Engineer: The target is Holliday junction resolvase: MMKYSKRKGYLAERKVRMILNKHGWTTVRSGGSLGSADLVCLWRGRCILIQVKSTSKSALYTSRIPKEIQGFPLYVVVDFGYGNIRVFKPGEKATESGGVPLSKFLKTFKTAVNSA

The starting nanobody, numbered sequentially along its chain, is: QVQLQESGGGLVQAGGSLRLSCAASGSISSINVMGWYRQAPGKQREFVAISFRRKILYAGSVKGRFTISRDNAKNTVYLQMNSLEPEDTAVYYCNVSETFSDYWGQGTQVTVSA

Modelled complex:
């Protein structure tokens, strides 16, 4: 049994930040002062907010999470373990096979920005 | 590109005010995201205020007390900090993002005494 269950949330957040950084995003912690948002993520003039979850279960409900905070979009990123990290919109049921893998989400975002 | 230099930090009593400035060495007129961040001892860097596409996002702990602004003619981003509390003590960093690059300042110390 893990001695510090709070460490699972910290480790998941760290993994998500590392992936974002590898894709060129700057990430900063909200410090708990942005409600549901854990991370403020910046890339080439874009700003998105992320709530990070981790779970050993196959699904999570996200119905109480707002779609945006102060006009910036909020996404839910779930670490299901074993490298399976996926992005969901608030309100979606987050499942191990649903949503979009984080790396693919970031690539799609870059494509949309370059086309604009 | 762009190099950033923060100024305006220092020691102030609780309840006081400071105005931080962040001067850019190049044009910032095309830049879409400007922000102020801070790092307190023993903590990770956290955002304070972000200006993005005519929208402004403040950390909950500073909303109503701090104001972010910019002056394109002076290539400068500002953070007006009012009603300062000891919990605002940190190194404050300026960040400016453009289409292809992010730029960070070196930081300025703000210390708020009880």
């Amino acid at each position: 049994m893990m001695k510090y269950s709070k460490r699972k949330g910290y480790l998941a957040e760290r993994k998500v930040r590392m992936i974002l950084n590898k894709h060129g995003w700057t990430t900063v912690r909200s410090g708990g002062s942005l409600g549901s948002a854990d991370l403020v993520c910046l890339w080439r003039g874009r700003c998105i907010l992320i709530q990070v979850k981790s779970t050993s279960k196959s699904a999570l409900y996200t119905s109480r999470i707002p779609k945006e905070i102060q006009g910036f979009p909020l996404y839910v990123v779930v670490d299901f373990g074993y490298g399976n990290i996926r992005v969901f919109k608030p309100g979606e049921k987050a499942t191990e096979s649903g949503g979009v893998p984080l790396s693919k989400f970031l690539k799609t975002f870059k494509t949309a920005v370059n086309s604009a | 590109q762009v190099q950033l230099q923060e100024s305006g930090g220092g020691l102030v009593q609780a309840g006081g005010s400071l105005r931080l400035s962040c001067a850019a060495s190049g044009s910032i007129s095309s830049i879409n995201v400007m922000g102020w961040y801070r790092q307190a001892p023993g903590k990770q860097r956290e955002f304070v205020a972000i200006s993005f596409r005519r929208k402004i996002l403040y950390a909950g702990s500073v909303k109503g007390r701090f104001t972010i602004s910019r002056d394109n003619a002076k290539n400068t981003v500002y953070l007006q900090m009012n009603s300062l509390e000891p919990e605002d003590t940190a190194v404050y960093y300026c960040n400016v993002s453009e289409t292809f690059s992010d730029y960070w300042g070196q930081g300025t110390q703000v210390t708020v005494s009880a």

All structures and binding effects here are computed rather than measured, so they may be mistaken.

What does R53→L do in the binder's CDR2?

Analyst: Predicted binding is essentially unchanged. R53 has no consistent contact, whereas leucine rests against target G45. The pose shifts, however, and binder N32 and V33 lose that same glycine, so gains and losses may cancel. R53 stays.

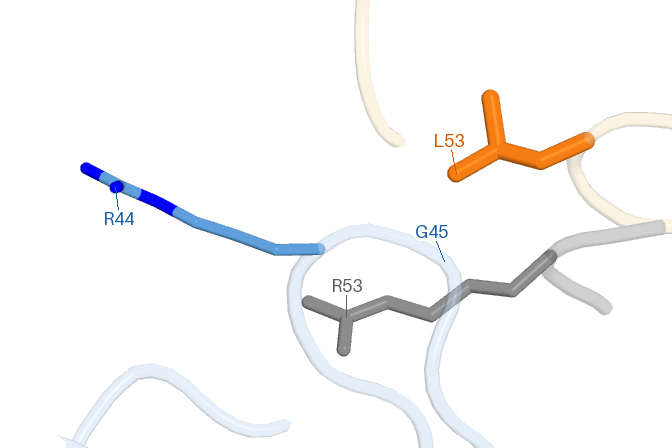
R53→L near target R44 and G45, with the old side chain gray, the new one orange and target residues blue. These views use one predicted model apiece and draw its polar contacts as dashes; only those that persist from model to model count as bonds in the text.

Engineer: What about I50→R, also in CDR2?

Analyst: This mutant is a far poorer predicted binder. I50 lies against target V40 and C47, while the arginine version cannot be placed reliably. A long, charged side chain probably fits badly on that nonpolar strand surface.

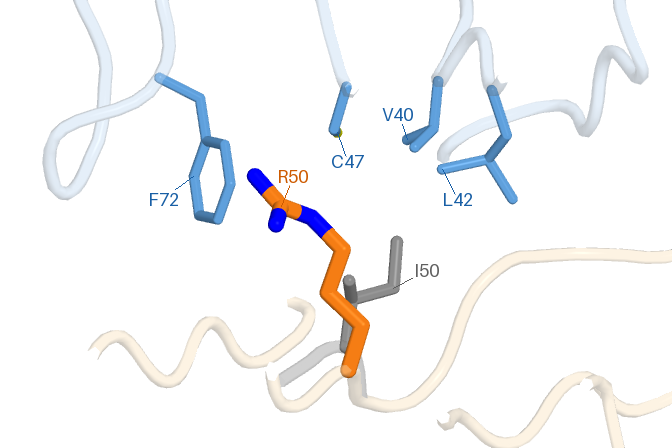
I50→R overlaid on the earlier pose, with target V40, L42, C47 and F72.

Engineer: How does S30→N in CDR1 fare together with I56→L in CDR2?

Analyst: The pair is predicted to improve binding and becomes the running best. The contacts don't explain why: binder position 30 has no lasting contact either way, and both residues at 56 only graze target Q70 and F72. Neither substitution can be credited alone.

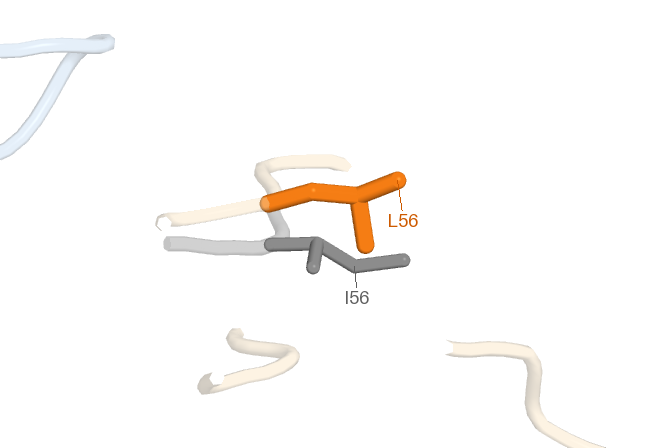
I56→L, with no target residue close enough to be drawn.

Engineer: And I50→K combined with E98→W in CDR3?

Analyst: Together they are predicted to impair binding severely. In the running best, I50 lightly touches target V40, L42, C47 and F72, and E98 makes a backbone-to-backbone hydrogen bond with target G45. The mutant has no dependable placement. Lysine may share arginine's difficulty at 50, but the tryptophan could also contribute.

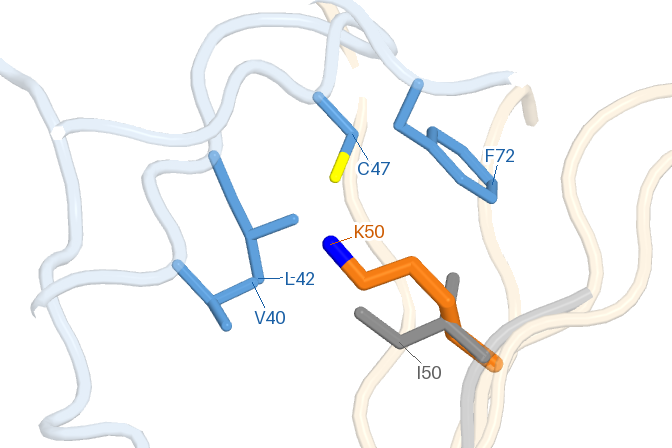
I50→K overlaid on the earlier pose, with target V40, L42, C47 and F72.

Engineer: What happens with F100→Q in CDR3?

Analyst: It makes little difference to predicted binding. F100 hydrogen-bonds through its backbone to target R44, while glutamine merely brushes target N21. The aromatic ring appears dispensable, but the substitution is not kept.

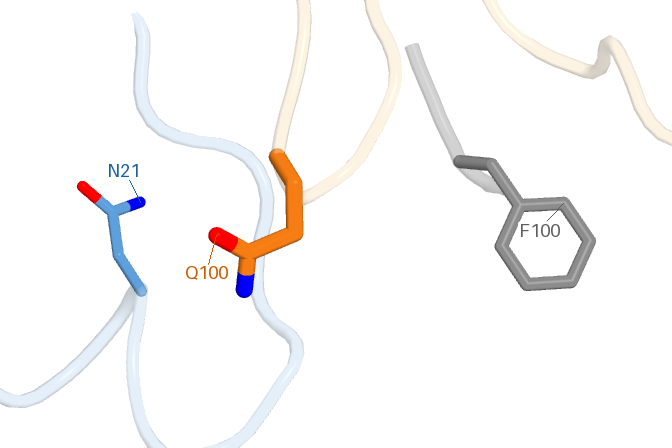
F100→Q near target N21, with the old binder overlaid on the new pose.

Engineer: What does L57→W do in CDR2?

Analyst: It gives a much poorer predicted binder. L57 nestles among target L34, Q70 and F72, and with tryptophan the complex has no trustworthy arrangement. The double ring is probably too bulky for that space between target loops.

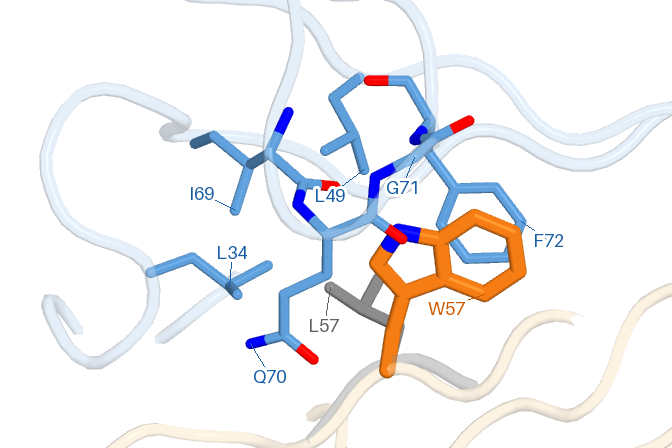
L57→W overlaid on the earlier pose, with target L34, L49, I69, Q70, G71 and F72.

Engineer: And L57→P?

Analyst: Proline is also predicted to impair binding greatly. No reliable pose emerges to replace leucine's contacts with target L34, Q70 and F72. Proline has less reach and constrains the backbone, so both mutants suggest that shape matters here as well as nonpolar character.

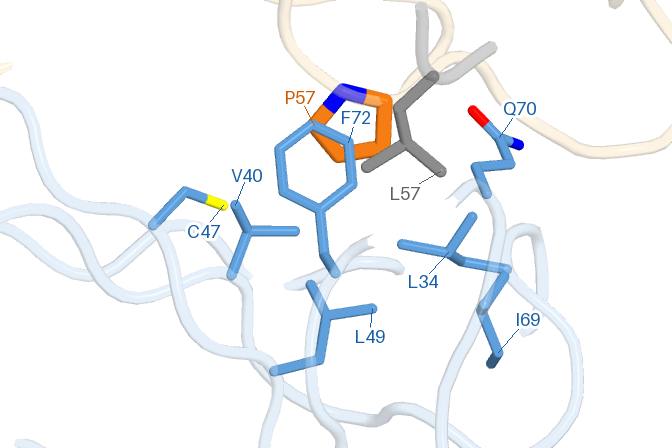
L57→P with target L34, V40, C47, L49, I69, Q70 and F72.

Engineer: How about D102→R in CDR3?

Analyst: That mutant is a poorer predicted binder. Aspartate skims target T26 and the stretch from L42 to G45, while arginine settles against T26. The charge reversal may be unfavorable near target R44, though the contacts show no direct repulsion.

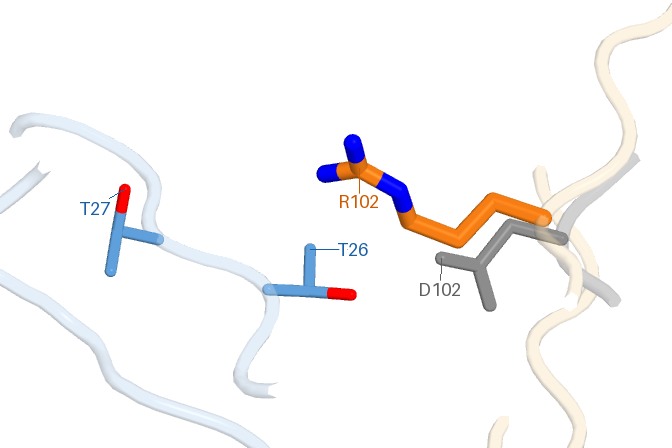
D102→R near target T26 and T27, with the old binder overlaid on the new pose.

Engineer: What comes of T99→L with F100→S, both in CDR3?

Analyst: Predicted binding stays about level. Leucine leans on target R44, which threonine only grazes, but serine lacks the backbone hydrogen bond from F100 to that arginine. One contact may offset the other, and neither substitution is carried forward.

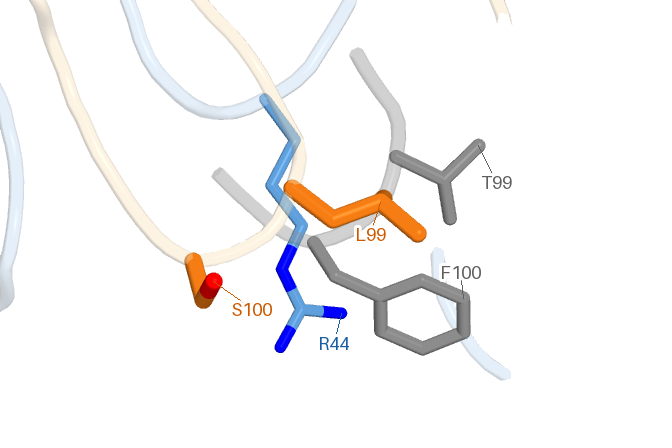
T99→L and F100→S beside target R44.

Engineer: What about F100→R?

Analyst: This one is a better predicted binder and becomes the running best. Arginine itself makes only a glancing contact with target R44, in place of the backbone hydrogen bond. Elsewhere, binder S97 gains a hydrogen bond to the backbone of target R44. In the binder's framework, Q44 comes against target R29, and F47 forms a backbone-to-backbone hydrogen bond with it. The benefit therefore seems indirect.

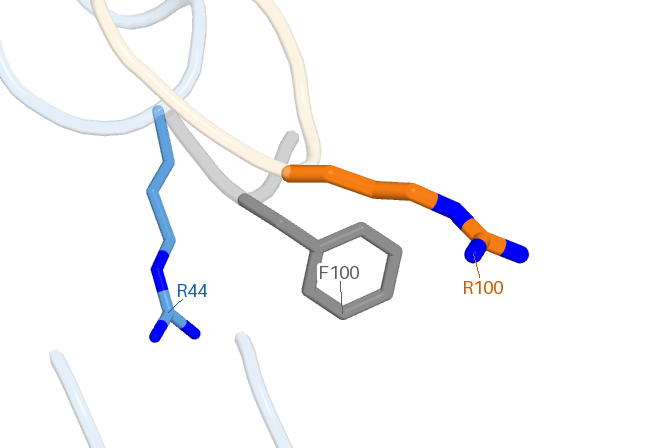
F100→R beside target R44.

Engineer: How does E98→W do on its own?

Analyst: It is predicted to impair binding. The backbone hydrogen bond from E98 to target G45 disappears, and tryptophan finds no stable partner. Binder Q44 and F47 also lose contacts with target R29, and Q44 its bond to target R17, suggesting that a change in CDR3 can disturb the framework's fit.

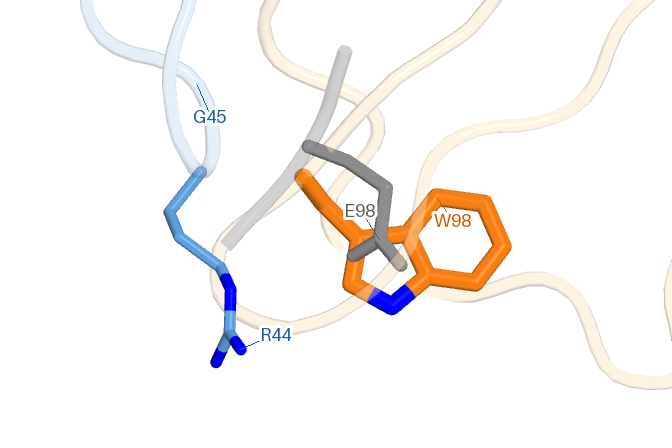
E98→W near target R44 and G45.

Engineer: And S97→F, next door in CDR3?

Analyst: The result is a poorer predicted binder. Serine hydrogen-bonds to the backbone of target R44 and G45. Phenylalanine lies against target W43 instead, but its side chain cannot make those bonds, and the added nonpolar contact apparently doesn't compensate.

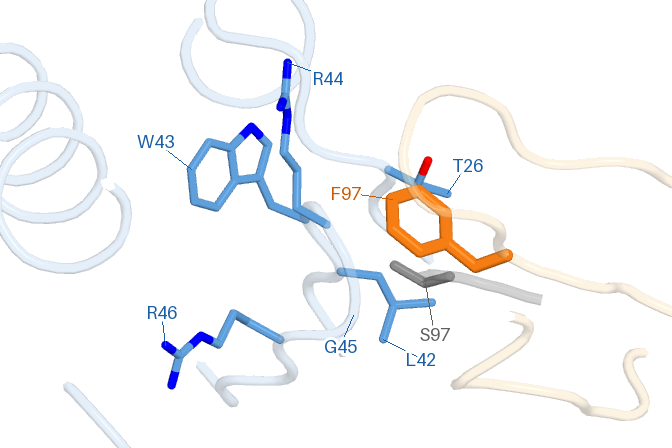
S97→F with target T26, L42, W43, R44, G45 and R46.

Engineer: What does S97→A do?

Analyst: Alanine is predicted to impair binding too. The bonds to target R44 and G45 go, leaving a faint touch on target T26, and the pose shifts. Since both a large and a small nonpolar residue fall behind serine, the missing hydrogen bonds are a likelier cause than size.

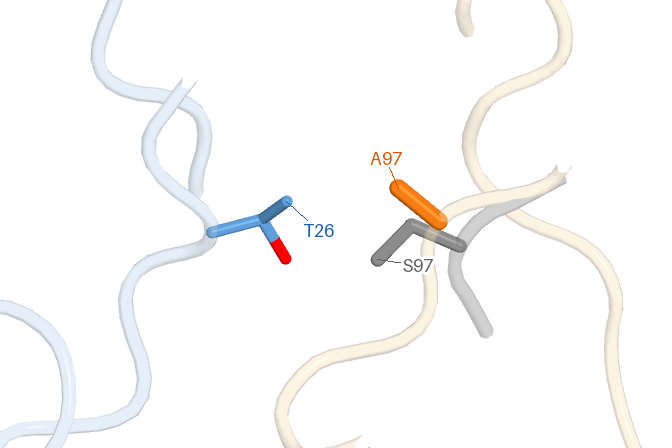
S97→A near target T26, with the old binder overlaid on the new pose.

Engineer: How does K55→G in CDR2 turn out?

Analyst: It makes a poorer predicted binder. Lysine hydrogen-bonds to the backbone of target G71 and lies along G71 and F72, probably using its polar tip for the bond and its carbon chain for cover. Glycine has neither and holds no regular contact. Binder L57 also loses touch with target L49.

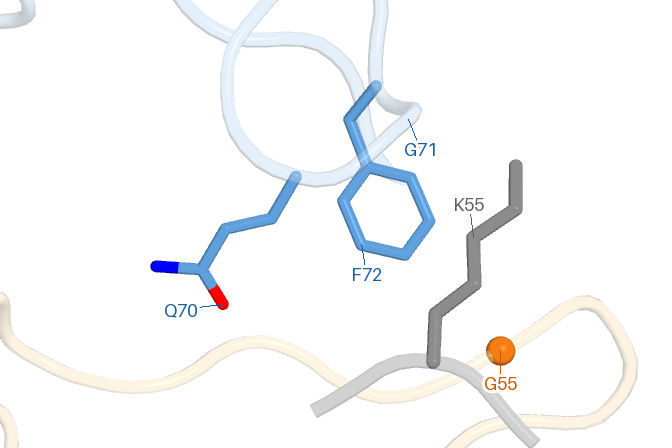
K55→G with target Q70, G71 and F72.

Engineer: What about S97→N?

Analyst: Asparagine is predicted to improve binding substantially, and this mutant becomes the running best. It retains the hydrogen bonds to the backbone of target R44 and G45 and adds contact with target L42. Its amide seems to supply the polar chemistry this loop needs while filling more space. Binder E46 also gains a salt bridge with target R29, and binder I31 reaches target G45, although binder E98 gives up its backbone bond to that glycine.

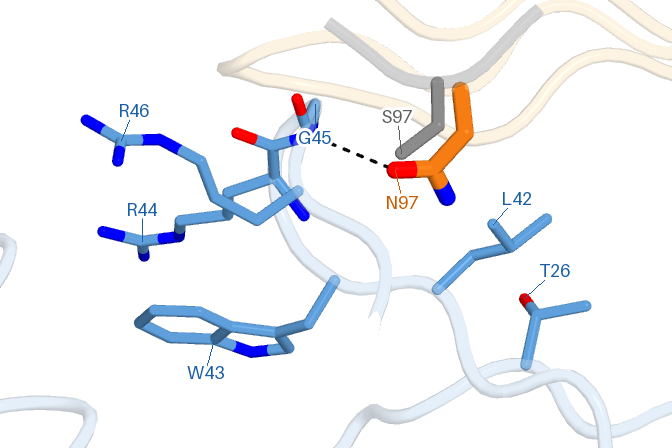
S97→N with target T26, L42, W43, R44, G45 and R46.

Engineer: What happens with V33→I in CDR1?

Analyst: There is no appreciable change in predicted binding. Valine already sits against target L42, G45 and R46. Isoleucine keeps these and reaches target C47, so the extra carbon seems tolerated without adding much. V33 stays.

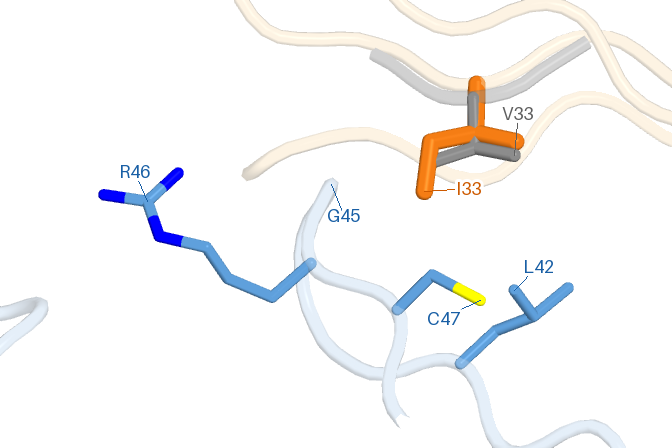
V33→I with target L42, G45, R46 and C47.

Engineer: And K55→R?

Analyst: The mutant is a comparable predicted binder. Arginine reproduces lysine's hydrogen bond to the backbone of target G71 and its contact with G71 and F72, as suits another long hydrogen-bond donor. Binder R53 also comes near the like-charged target R46, which may offset any gain. K55 is retained.

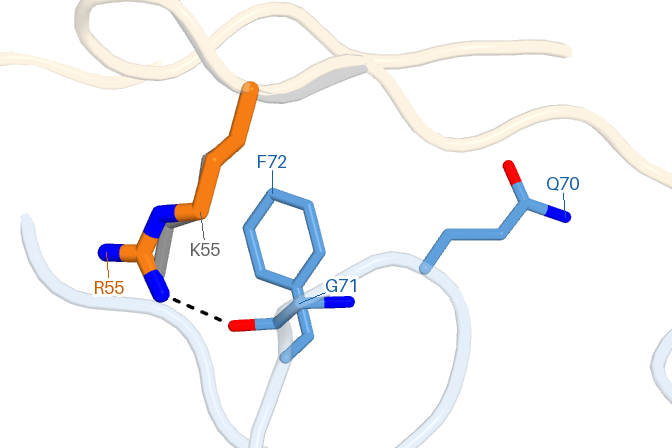
K55→R with target Q70, G71 and F72.

Engineer: What does E98→I do?

Analyst: It is predicted to impair binding sharply. Glutamate now only skims target R44 and G45, while isoleucine actually makes a backbone hydrogen bond with G45. Yet binder I31 loses target G45, binder I50 loses target C47, and the salt bridge from binder E46 to target R29 breaks. As with tryptophan, the cost may come from unsettling the wider interface.

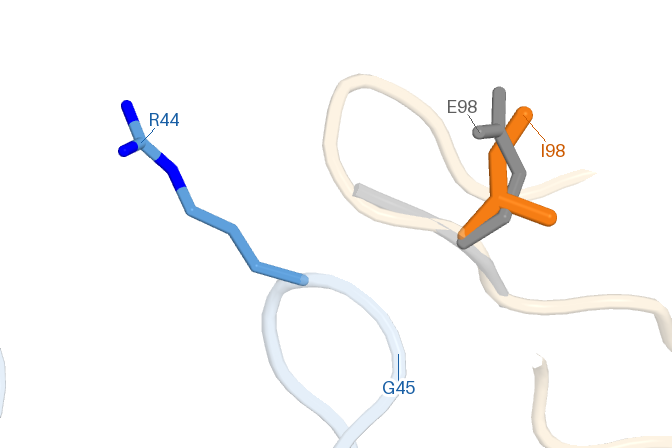
E98→I near target R44 and G45.

Engineer: Which design is best overall?

Analyst: The one carrying S30→N, I56→L, F100→R and S97→N. It is a far better predicted binder than the start, and its interface is modelled with confidence.

Its sequence is: QVQLQESGGGLVQAGGSLRLSCAASGSISNINVMGWYRQAPGKQREFVAISFRRKLLYAGSVKGRFTISRDNAKNTVYLQMNSLEPEDTAVYYCNVNETRSDYWGQGTQVTVSA

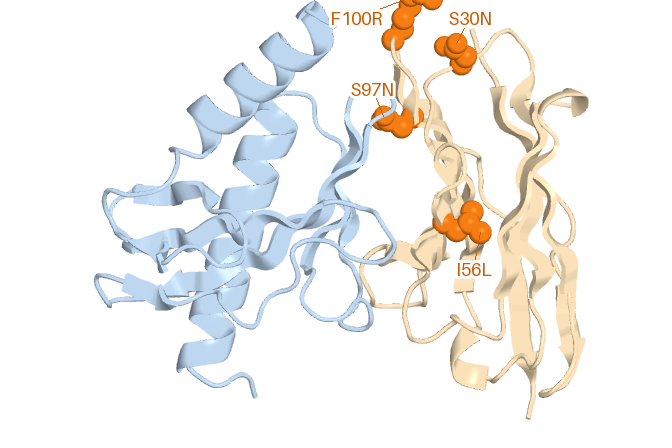
The whole final complex, with the target pale blue, the binder pale orange and side chains that differ from the start as orange spheres.

Engineer: What does this target want from a binder?

Analyst: The predictions favor a small polar side chain at binder position 97 that can hydrogen-bond to the backbone of target R44 and G45. Asparagine, which also reaches target L42, does best among those tried. Nearby, they favor glutamate at 98, arginine at 100, and aspartate over arginine at 102, beside target T26.

In CDR2, they favor medium-sized aliphatic residues: binder I50 against target C47 and F72, and binder L57 among target L34, L49, I69, Q70 and F72. Position 55 suits a long donor, lysine or arginine, for the backbone of target G71. In CDR1, valine or isoleucine at 33 covers target L42, G45 and R46.

The framework also carries the modelled interface, though no substitution tests it. Binder Q44, E46 and F47 gather around target R29, binder Y37 and W104 cover target V28, and binder G60 bonds to the backbone of target S33.

The predictions argue against a long positive side chain at binder position 50, tryptophan or proline at 57, glycine at 55, and nonpolar replacements at 97 or 98. They favor adding contact where the existing hydrogen bonds and snug nonpolar fit survive, since a new contact alone often brings no predicted gain.